# Mutating a minibinder against an Acinetobacter DUF4760 protein

The target is a DUF4760 domain-containing protein from Acinetobacter.

Target sequence: MIGWLYAGRFQFISTIKSHSIQALMNSRLSDSYTEKFDSITKAVERLKKTQNNKDCLTEFDNLNTQEKLDLRYVLNFYEYISIGIRNNEFDEFLLKQMMRSQLINTFIYFEKYIEDIQKEQPTALINLIQLAIRWKK

Starting binder sequence: SLAEARRAKVREIVRRGDYDESPALHALLDEVFREARAKLKAAESLPPEEKQRRRNEILGEDVFDLLSVALKELREARR

Predicted starting complex, target first:
């Protein structure tokens, strides 16, 4: 919906520029996106208060069912962004300005969960991992 | 206008700073997104034609144009 409403403004912007702006608008103007990211932020803070946050796999197992679904949404969103960057569908630097810290922190906090997913699905989240490593530098 | 002031502010921040992540740019854009969500929610109660015009103003002038400036400045700063 949002993308076609801006057809006149997109007329003069390259496809890469338009896709990057749309990705930010579609995610950041969505109540659903905001709620899921807020849920994960609160879950991480809750887990930090209770115990040592170095045991991310154990801490993830303390997530409730909704928090686990929200985490999957967030990880899948970052994988989508990472694929778009890899394929030159997005301008990496605009997205980096808005997403760098949150993407890296999500990867670090849930690294063991991501590894566990990959035991069952070896190619899952691979672009997220590659981007997180590159953005950390 | 506020929109024009924000576009000028984005240019200032990007031209002054690094490419990786600017806390000032992030905070400004995050506030703009928060405001836009609130305005879009308020617009839901308008008649269909007025709702569409109001949504186009919010999404176009407040958000899209600002992000276009940010993208342009970030690409130019890399040259």
């Amino acid at each position: 919906m949002i993308g076609w409403l801006y057809a006149g403004r997109f007329q003069f912007i390259s496809t890469i520029k338009s896709h990057s702006i749309q990705a930010l608008m579609n995610s950041r103007l969505s109540d659903s996106y905001t709620e899921k990211f807020d849920s994960i932020t609160k879950a991480v803070e809750r887990l930090k208060k209770t115990q040592n946050n170095k045991d991310c796999l154990t801490e993830f197992d303390n997530l409730n069912t909704q928090e686990k679904l929200d985490l999957r949404y967030v990880l899948n969103f970052y994988e989508y962004i990472s694929i778009g960057i890899r394929n030159n569908e997005f301008d990496e630097f605009l997205l980096k300005q808005m997403m760098r810290s949150q993407l890296i922190n999500t990867f670090i906090y849930f690294e063991k969960y991501i590894e566990d997913i990959q035991k069952e699905q070896p190619t899952a989240l691979i672009n997220l991992i590659q981007l997180a490593i590159r953005w950390k530098k | 206008s506020l929109a024009e002031a924000r576009r000028a502010k984005v240019r200032e921040i990007v031209r002054r700073g690094d490419y990786d992540e600017s806390p000032a740019l992030h905070a400004l854009l995050d506030e703009v997104f928060r405001e836009a969500r609130a305005k879009l929610k308020a617009a839901e109660s308008l008649p269909p034609e007025e709702k569409q015009r109001r949504r186009n103003e919010i999404l176009g002038e407040d958000v899209f144009d600002l992000l276009s400036v940010a993208l342009k400045e970030l690409r130019e700063a890399r040259r």

Nothing here was tested at the bench: all structures and effects on binding are a model's predictions.

## Step 1: p.Ala70Gln

The mutation p.Ala70Gln is predicted to stabilize the complex. In the binder's third helix, Ala70 only grazes target Leu94. The longer glutamine packs against that leucine and hydrogen-bonds to target Gln97, probably benefiting from both its methylene groups and its amide tip. Contacts also rearrange around the binder's first loop. This variant becomes the parent, the design on which further mutations are made.

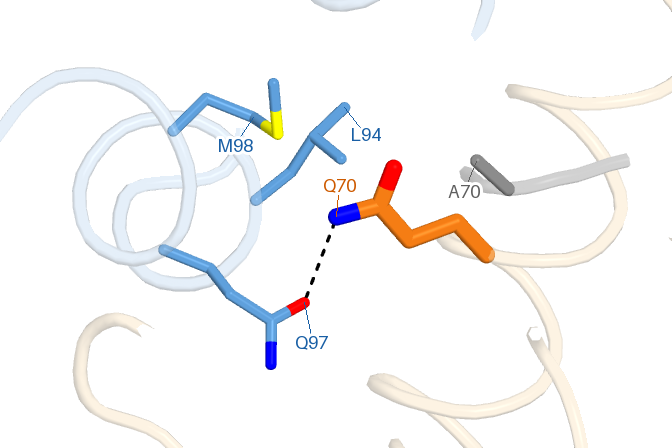
Close-up of p.Ala70Gln with target Leu94, Gln97 and Met98, showing the old side chain in gray, the new one in orange and target residues in blue. Throughout, dashed lines are the polar contacts of just the one model drawn; the description keeps to bonds found in a majority of the models.

## Step 2: p.Val63Trp

Introducing p.Val63Trp is predicted to destabilize the complex severely. Val63, in the third helix, rests against target Met25 and Leu29. With tryptophan, no reliable binding arrangement emerges, perhaps because the indole is too large for this hydrophobic space. The parent keeps valine.

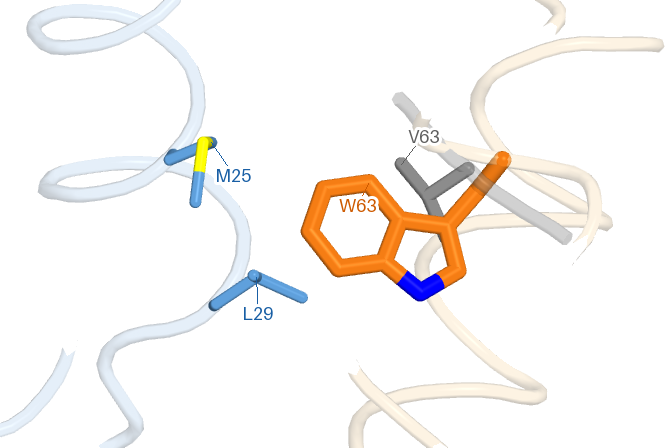
The p.Val63Trp site with target Met25 and Leu29.

## Step 3: p.Arg78Val

With p.Arg78Val, the predicted stability of the complex is essentially unchanged. Near the end of the third helix, Arg78 forms a salt bridge with target Asp91 and packs against target Phe93. Valine retains only the packing. The lost bridge may matter little because binder Arg75 also pairs with that aspartate. The mutation is not carried forward.

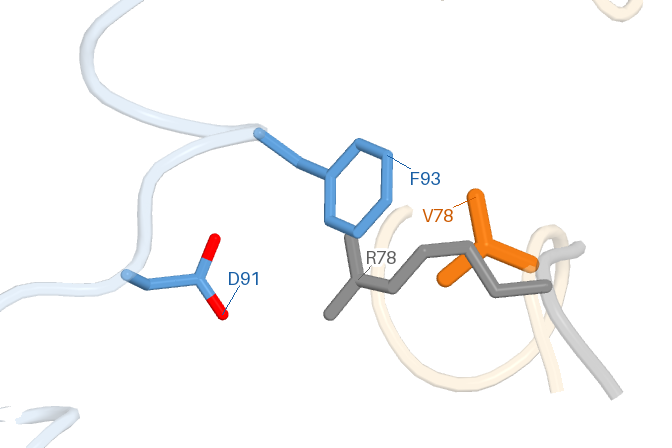
The p.Arg78Val site with target Asp91 and Phe93.

## Step 4: p.Glu21Pro

The loop mutation p.Glu21Pro is predicted to destabilize the complex. Binder Glu21 lies against target Arg100 and Ser101, hydrogen-bonding to the serine's side chain and backbone. Proline has no polar side chain to do this and makes no lasting contact. Binder Asp20 also loses its salt bridge to target Lys96. Glutamate stays.

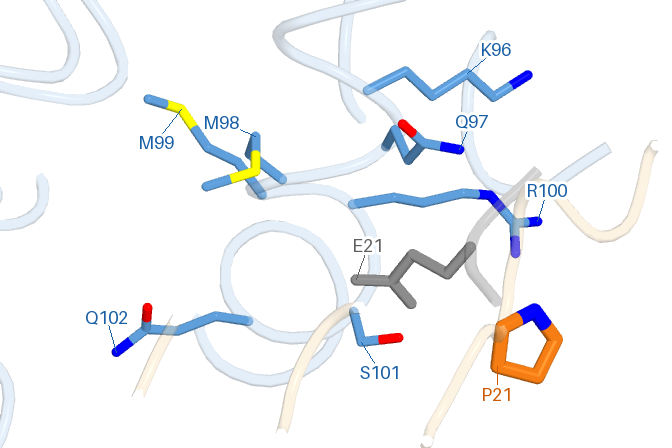
The p.Glu21Pro site with target residues Lys96 through Gln102.

## Step 5: p.Gln70Asp

The complex is predicted to be strongly destabilized by p.Gln70Asp. Binder Gln70's packing on target Leu94 and hydrogen bond to target Gln97 both disappear, and the binder shifts, leaving aspartate just brushing target Lys17. Aspartate is probably too short, and its charge poorly suited to a leucine neighbor. The parent retains glutamine.

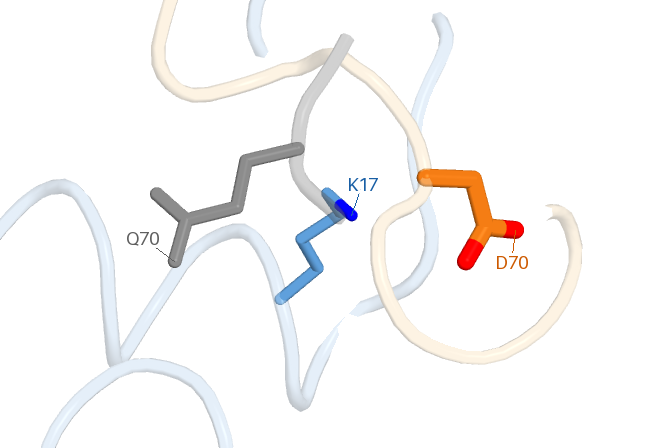
The p.Gln70Asp site with target Lys17, the old binder superimposed on the new pose.

## Step 6: p.Gly17Ser

In the first helix, p.Gly17Ser is predicted to stabilize the complex. Binder Gly17 has no persistent target contact, and serine only skims target Gln97. Nearby, a backbone hydrogen bond to that glutamine passes from binder Asp18 to Asp20, which loses its salt bridge to target Lys96. Farther away, binder Arg37 gains a salt bridge to target Asp31 and packing against target Thr34.

Serine's own contact hardly explains the gain, but replacing a flexible glycine may steady the adjoining loop. This variant is the new parent.

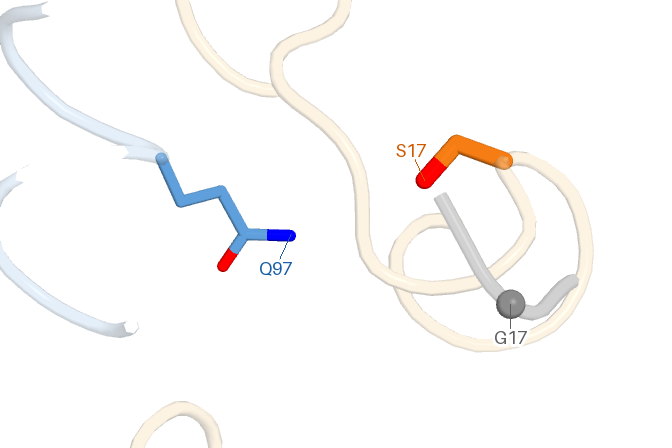
The p.Gly17Ser site with target Gln97, the old binder superimposed on the new pose.

## Step 7: p.Asp20Glu

The model predicts that p.Asp20Glu greatly destabilizes the complex. Binder Asp20 holds the loop to target Gln97 through a backbone hydrogen bond. Glutamate loses it and merely grazes target Lys96, Gln97 and Arg100, while binder His26 loses its bond to the backbone of target Met98. Since the charge is the same, the extra methylene probably disturbs the loop's shape. Aspartate is kept.

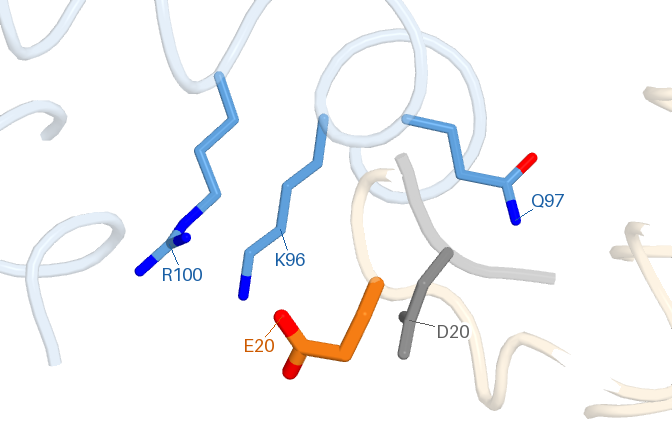
The p.Asp20Glu site with target Lys96, Gln97 and Arg100.

## Step 8: p.Glu21Lys

Making p.Glu21Lys is predicted to destabilize the complex sharply. In this parent, Glu21 packs against target Gln97, Arg100 and Ser101 and hydrogen-bonds to the serine. Lysine sustains none of this. It cannot accept hydrogen bonds as a carboxylate does, and target Arg100 may repel it. The parent is unchanged.

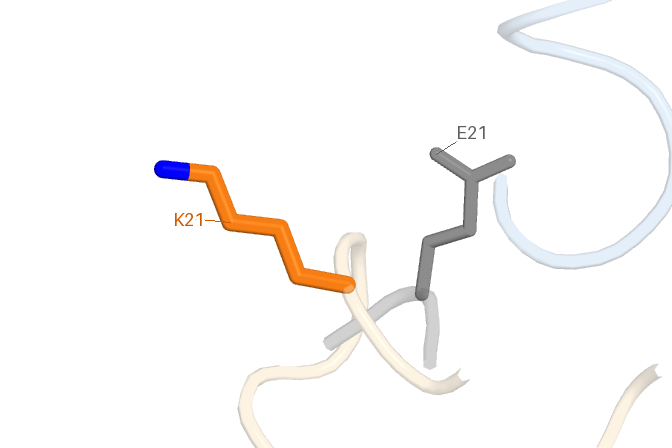
The p.Glu21Lys site, with the old binder superimposed on the new pose and no target residue near enough to draw.

## Step 9: p.Phe33Met

In the second helix, p.Phe33Met is predicted to destabilize the complex. Binder Phe33 packs against target Arg28, Leu29 and Met98. Methionine keeps the arginine and leucine contacts but loses Met98, and a new salt bridge from binder Asp30 to target Arg28 does not make up the difference. A broad, rigid ring seems to fill this space better than a flexible chain. Phenylalanine remains.

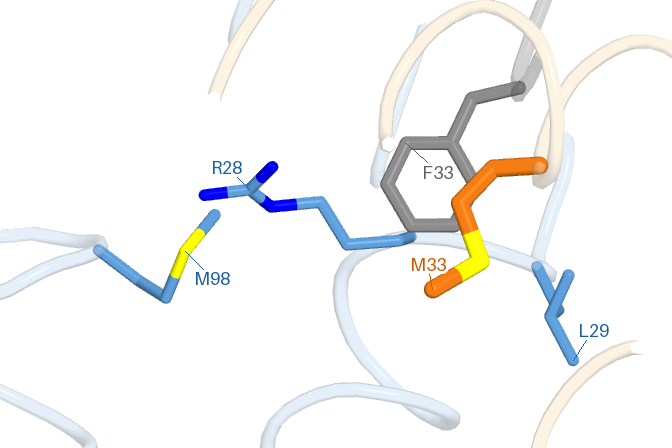
The p.Phe33Met site with target Arg28, Leu29 and Met98.

## Step 10: p.Gly60Arg and p.Arg75Lys

Together, p.Gly60Arg and p.Arg75Lys are predicted to stabilize the complex. Both lie in the third helix. Where Gly60 had no regular contact, arginine packs against target Phe12. Binder Leu59 and Phe64 also gain that ring, and Leu59 reaches target Ile13. Meanwhile, Arg75's salt bridge to target Asp91 gives way to a glancing lysine contact.

The added packing may outweigh the lost bridge, but neither mutation is tested alone, so neither can take the credit. Both enter the parent.

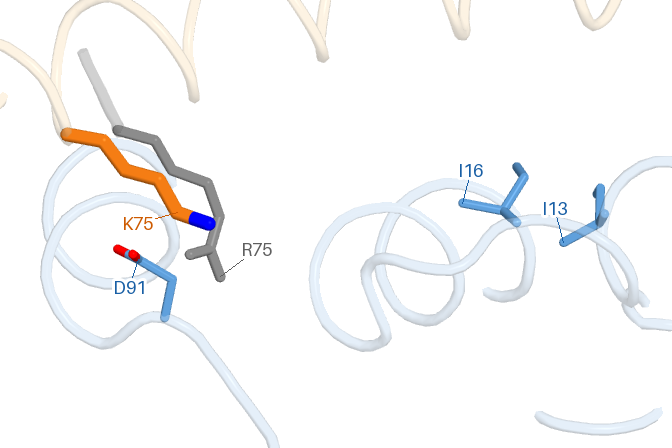
The p.Arg75Lys site with target Ile13, Ile16 and Asp91.

## Step 11: p.Phe33Glu and p.Arg78Ile

Combining p.Phe33Glu with p.Arg78Ile is predicted to destabilize the complex severely. In the parent, Phe33 packs on target Arg28 and Leu29, while Arg78 engages target Asp91 and Phe93. The variant has no dependable pose. A carboxylate beside the target's leucine could be costly, as could losing the salt bridge, but the effects cannot be separated. Neither mutation is kept.

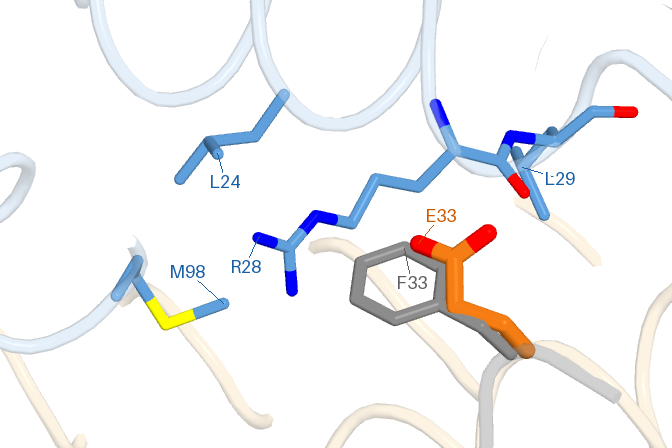
The p.Phe33Glu site with target Leu24, Arg28, Leu29 and Met98, the variant superimposed on the parent's pose.

## Step 12: p.Glu21Leu

The mutation p.Glu21Leu is predicted to destabilize the complex substantially. Leucine cannot reproduce binder Glu21's hydrogen bonds to target Ser101 and finds no stable contact of its own. Binder Asp20 also lets go of target Gln97. Hydrophobic bulk appears to be no substitute for the carboxylate, so glutamate stays.

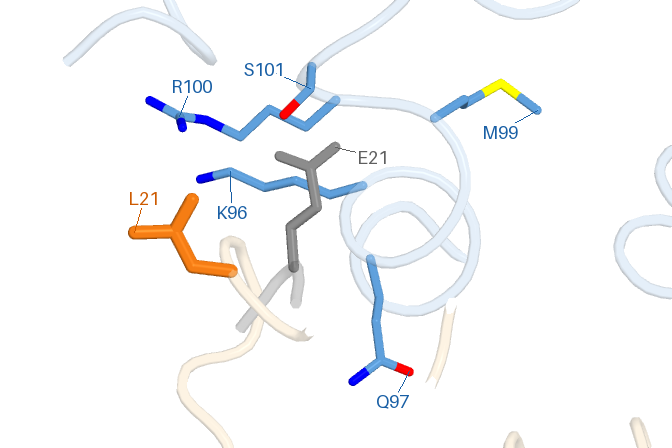
The p.Glu21Leu site with target Lys96, Gln97, Met99, Arg100 and Ser101.

## Step 13: p.Glu21Pro

On the current parent, p.Glu21Pro is predicted to destabilize the complex strongly, a larger effect than in step 4. Proline only brushes target Lys96 and Gln97, and the bonds to target Ser101 vanish. This parent also has binder Asp20's backbone bond to target Gln97 to lose, which may add to the cost. The mutation is dropped.

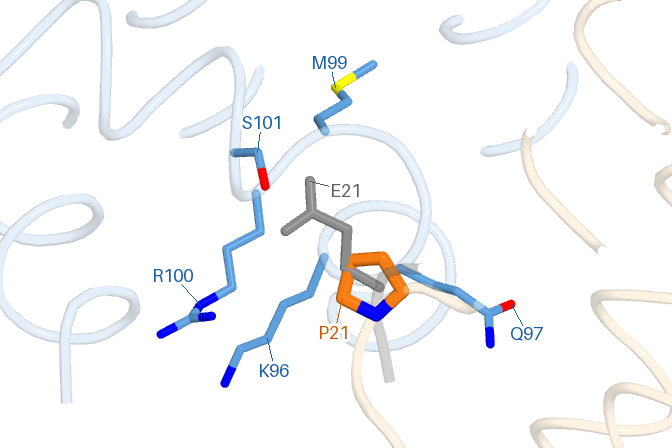
The p.Glu21Pro site with target Lys96, Gln97, Met99, Arg100 and Ser101.

## Step 14: p.Val14Gly and p.Leu25Tyr

The pair p.Val14Gly and p.Leu25Tyr is predicted to destabilize the complex greatly. Binder Val14, in the first helix, lightly touches target Gln97, and binder Leu25, in the second, packs against it. The model cannot place the variant reliably. Glycine may loosen the helix, tyrosine may crowd the glutamine, or both. The parent stands.

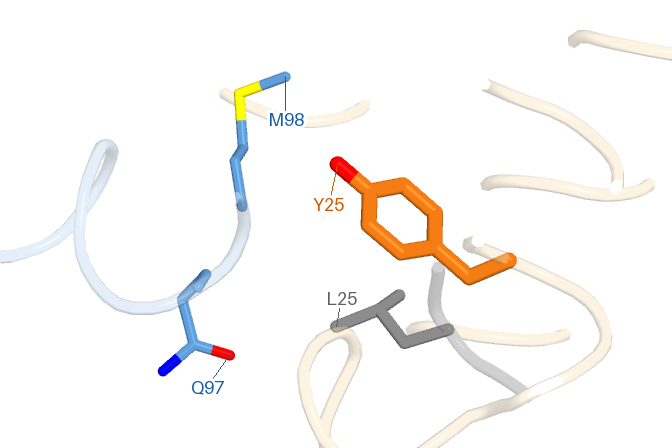
The p.Leu25Tyr site with target Gln97 and Met98.

## Step 15: p.Arg78Lys

With p.Arg78Lys, the complex is predicted to be heavily destabilized. Lysine keeps the charge but holds neither target Asp91 nor Phe93, and distant binder Leu59 loses target Phe12 and Ile13. Valine was tolerated in step 3, but it preserved the Phe93 packing, and binder Arg75 was then available to pair with Asp91. Either difference could matter. Arginine is retained.

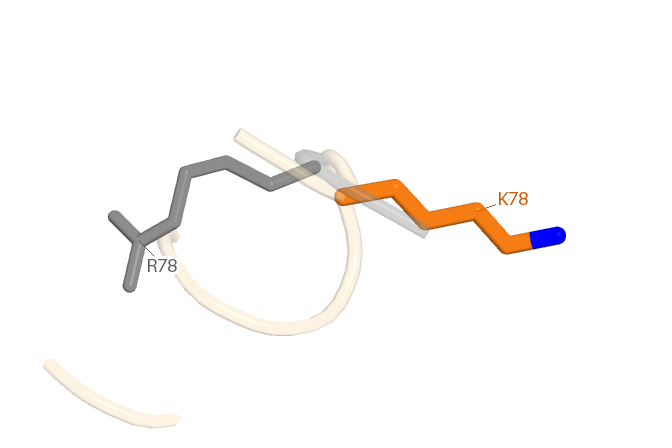
The p.Arg78Lys site, with the old binder superimposed on the new pose and no target residue near enough to draw.

## Step 16: p.Arg78Glu

Introducing p.Arg78Glu is predicted to destabilize the complex sharply. Binder Arg78's salt bridge is lost, and glutamate makes only slight contact with target Phe93. Repulsion from target Asp91 may contribute, although the lysine result suggests that charge is not the whole explanation. Binder Leu59 and Arg60 also lose target Phe12. The parent keeps arginine.

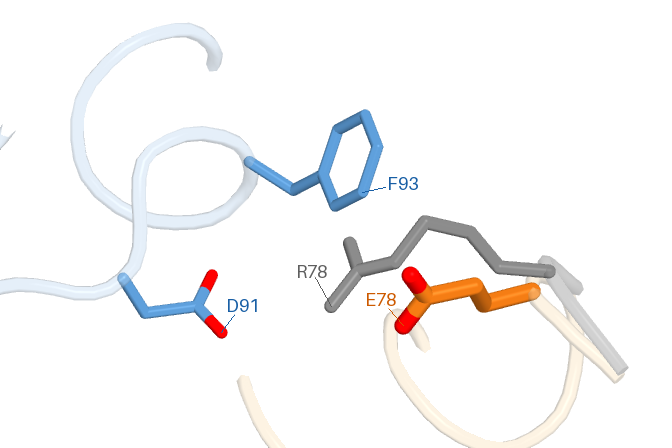
The p.Arg78Glu site with target Asp91 and Phe93.

## Step 17: p.Arg37Tyr

In the second helix, p.Arg37Tyr is predicted to destabilize the complex severely. Binder Arg37 hydrogen-bonds to the backbone of target Arg28 and packs against target Leu29 and Thr34. Tyrosine yields no trustworthy pose, possibly because its rigid ring cannot follow arginine's path to the backbone. It is not adopted.

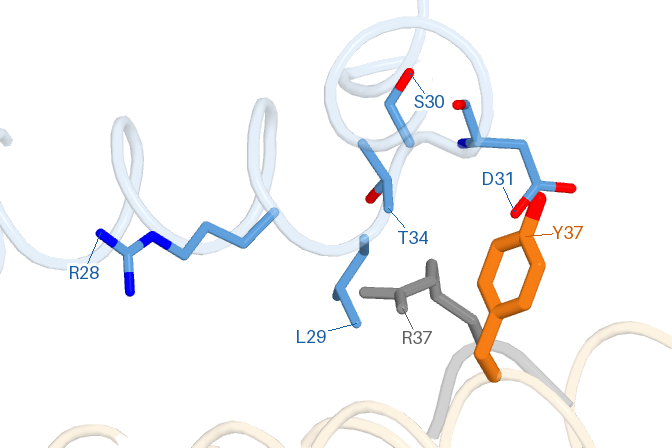
The p.Arg37Tyr site with target Arg28, Leu29, Ser30, Asp31 and Thr34, the variant superimposed on the parent's pose.

## Step 18: p.Glu21Thr and p.Leu67Glu

Made together, p.Glu21Thr and p.Leu67Glu are predicted to destabilize the complex greatly. In the parent, Glu21 bonds to target Ser101, and Leu67, in the third helix, packs against target Ile21 and Met25. No credible pose is found for the variant. Threonine may be too short, and glutamate would bring charge into a hydrophobic patch, but their shares are unknown. Neither is carried forward.

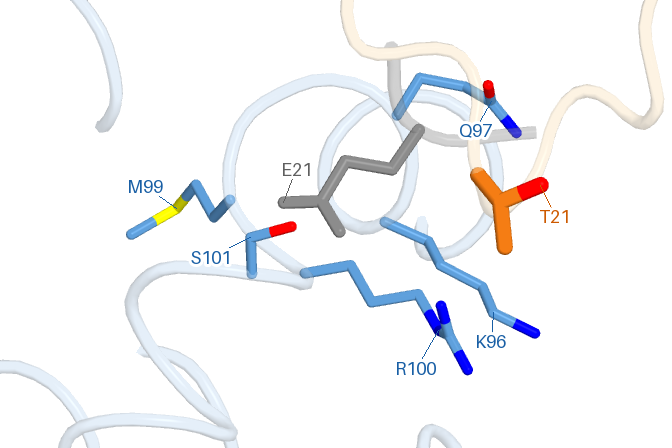
The p.Glu21Thr site with target Lys96, Gln97, Met99, Arg100 and Ser101.

## The resulting design

The best design overall comes from step 10 and carries p.Gly17Ser, p.Gly60Arg, p.Ala70Gln and p.Arg75Lys. It is predicted to form a far more stable complex than the starting binder, with a confidently modelled interface.

Final binder sequence: SLAEARRAKVREIVRRSDYDESPALHALLDEVFREARAKLKAAESLPPEEKQRRRNEILREDVFDLLSVQLKELKEARR

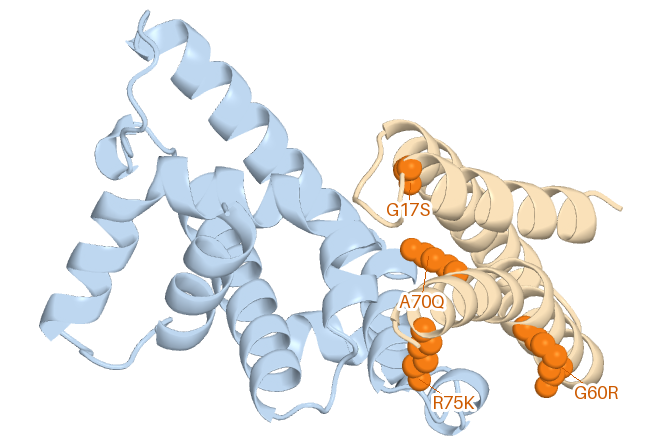
The whole final complex, with the target in pale blue, the binder in pale orange and side chains that differ from the start as orange spheres.

## What this target wants from a binder

The predictions favor hydrophobic cover for target Phe10, Phe12, Ile13, Ile16, Ile21 and Met25, supplied mainly by binder Leu59, Val63, Phe64 and Leu67, with Arg60 alongside. Beside target Arg28 and Leu29, they favor an aromatic ring at binder position 33 and an arginine at 37 that reaches the backbone.

Around target Gln97 and Ser101, precise polar contacts appear to matter. The favored binder residues are serine at 17, aspartate at 20, glutamate at 21 and glutamine at 70, which also packs on target Leu94. Binder His26 bonds to the target backbone here, with Leu25 and Leu74 packing nearby. Target Asp91 and Phe93 are best served by arginine at binder position 78, at least when 75 is lysine.

The predictions argue against replacing binder Glu21, tryptophan at 63, tyrosine at 37, methionine at 33, and acidic residues at 70 or 78. Even swaps that preserve charge deserve caution, since p.Asp20Glu and p.Arg78Lys are both predicted to destabilize the complex greatly.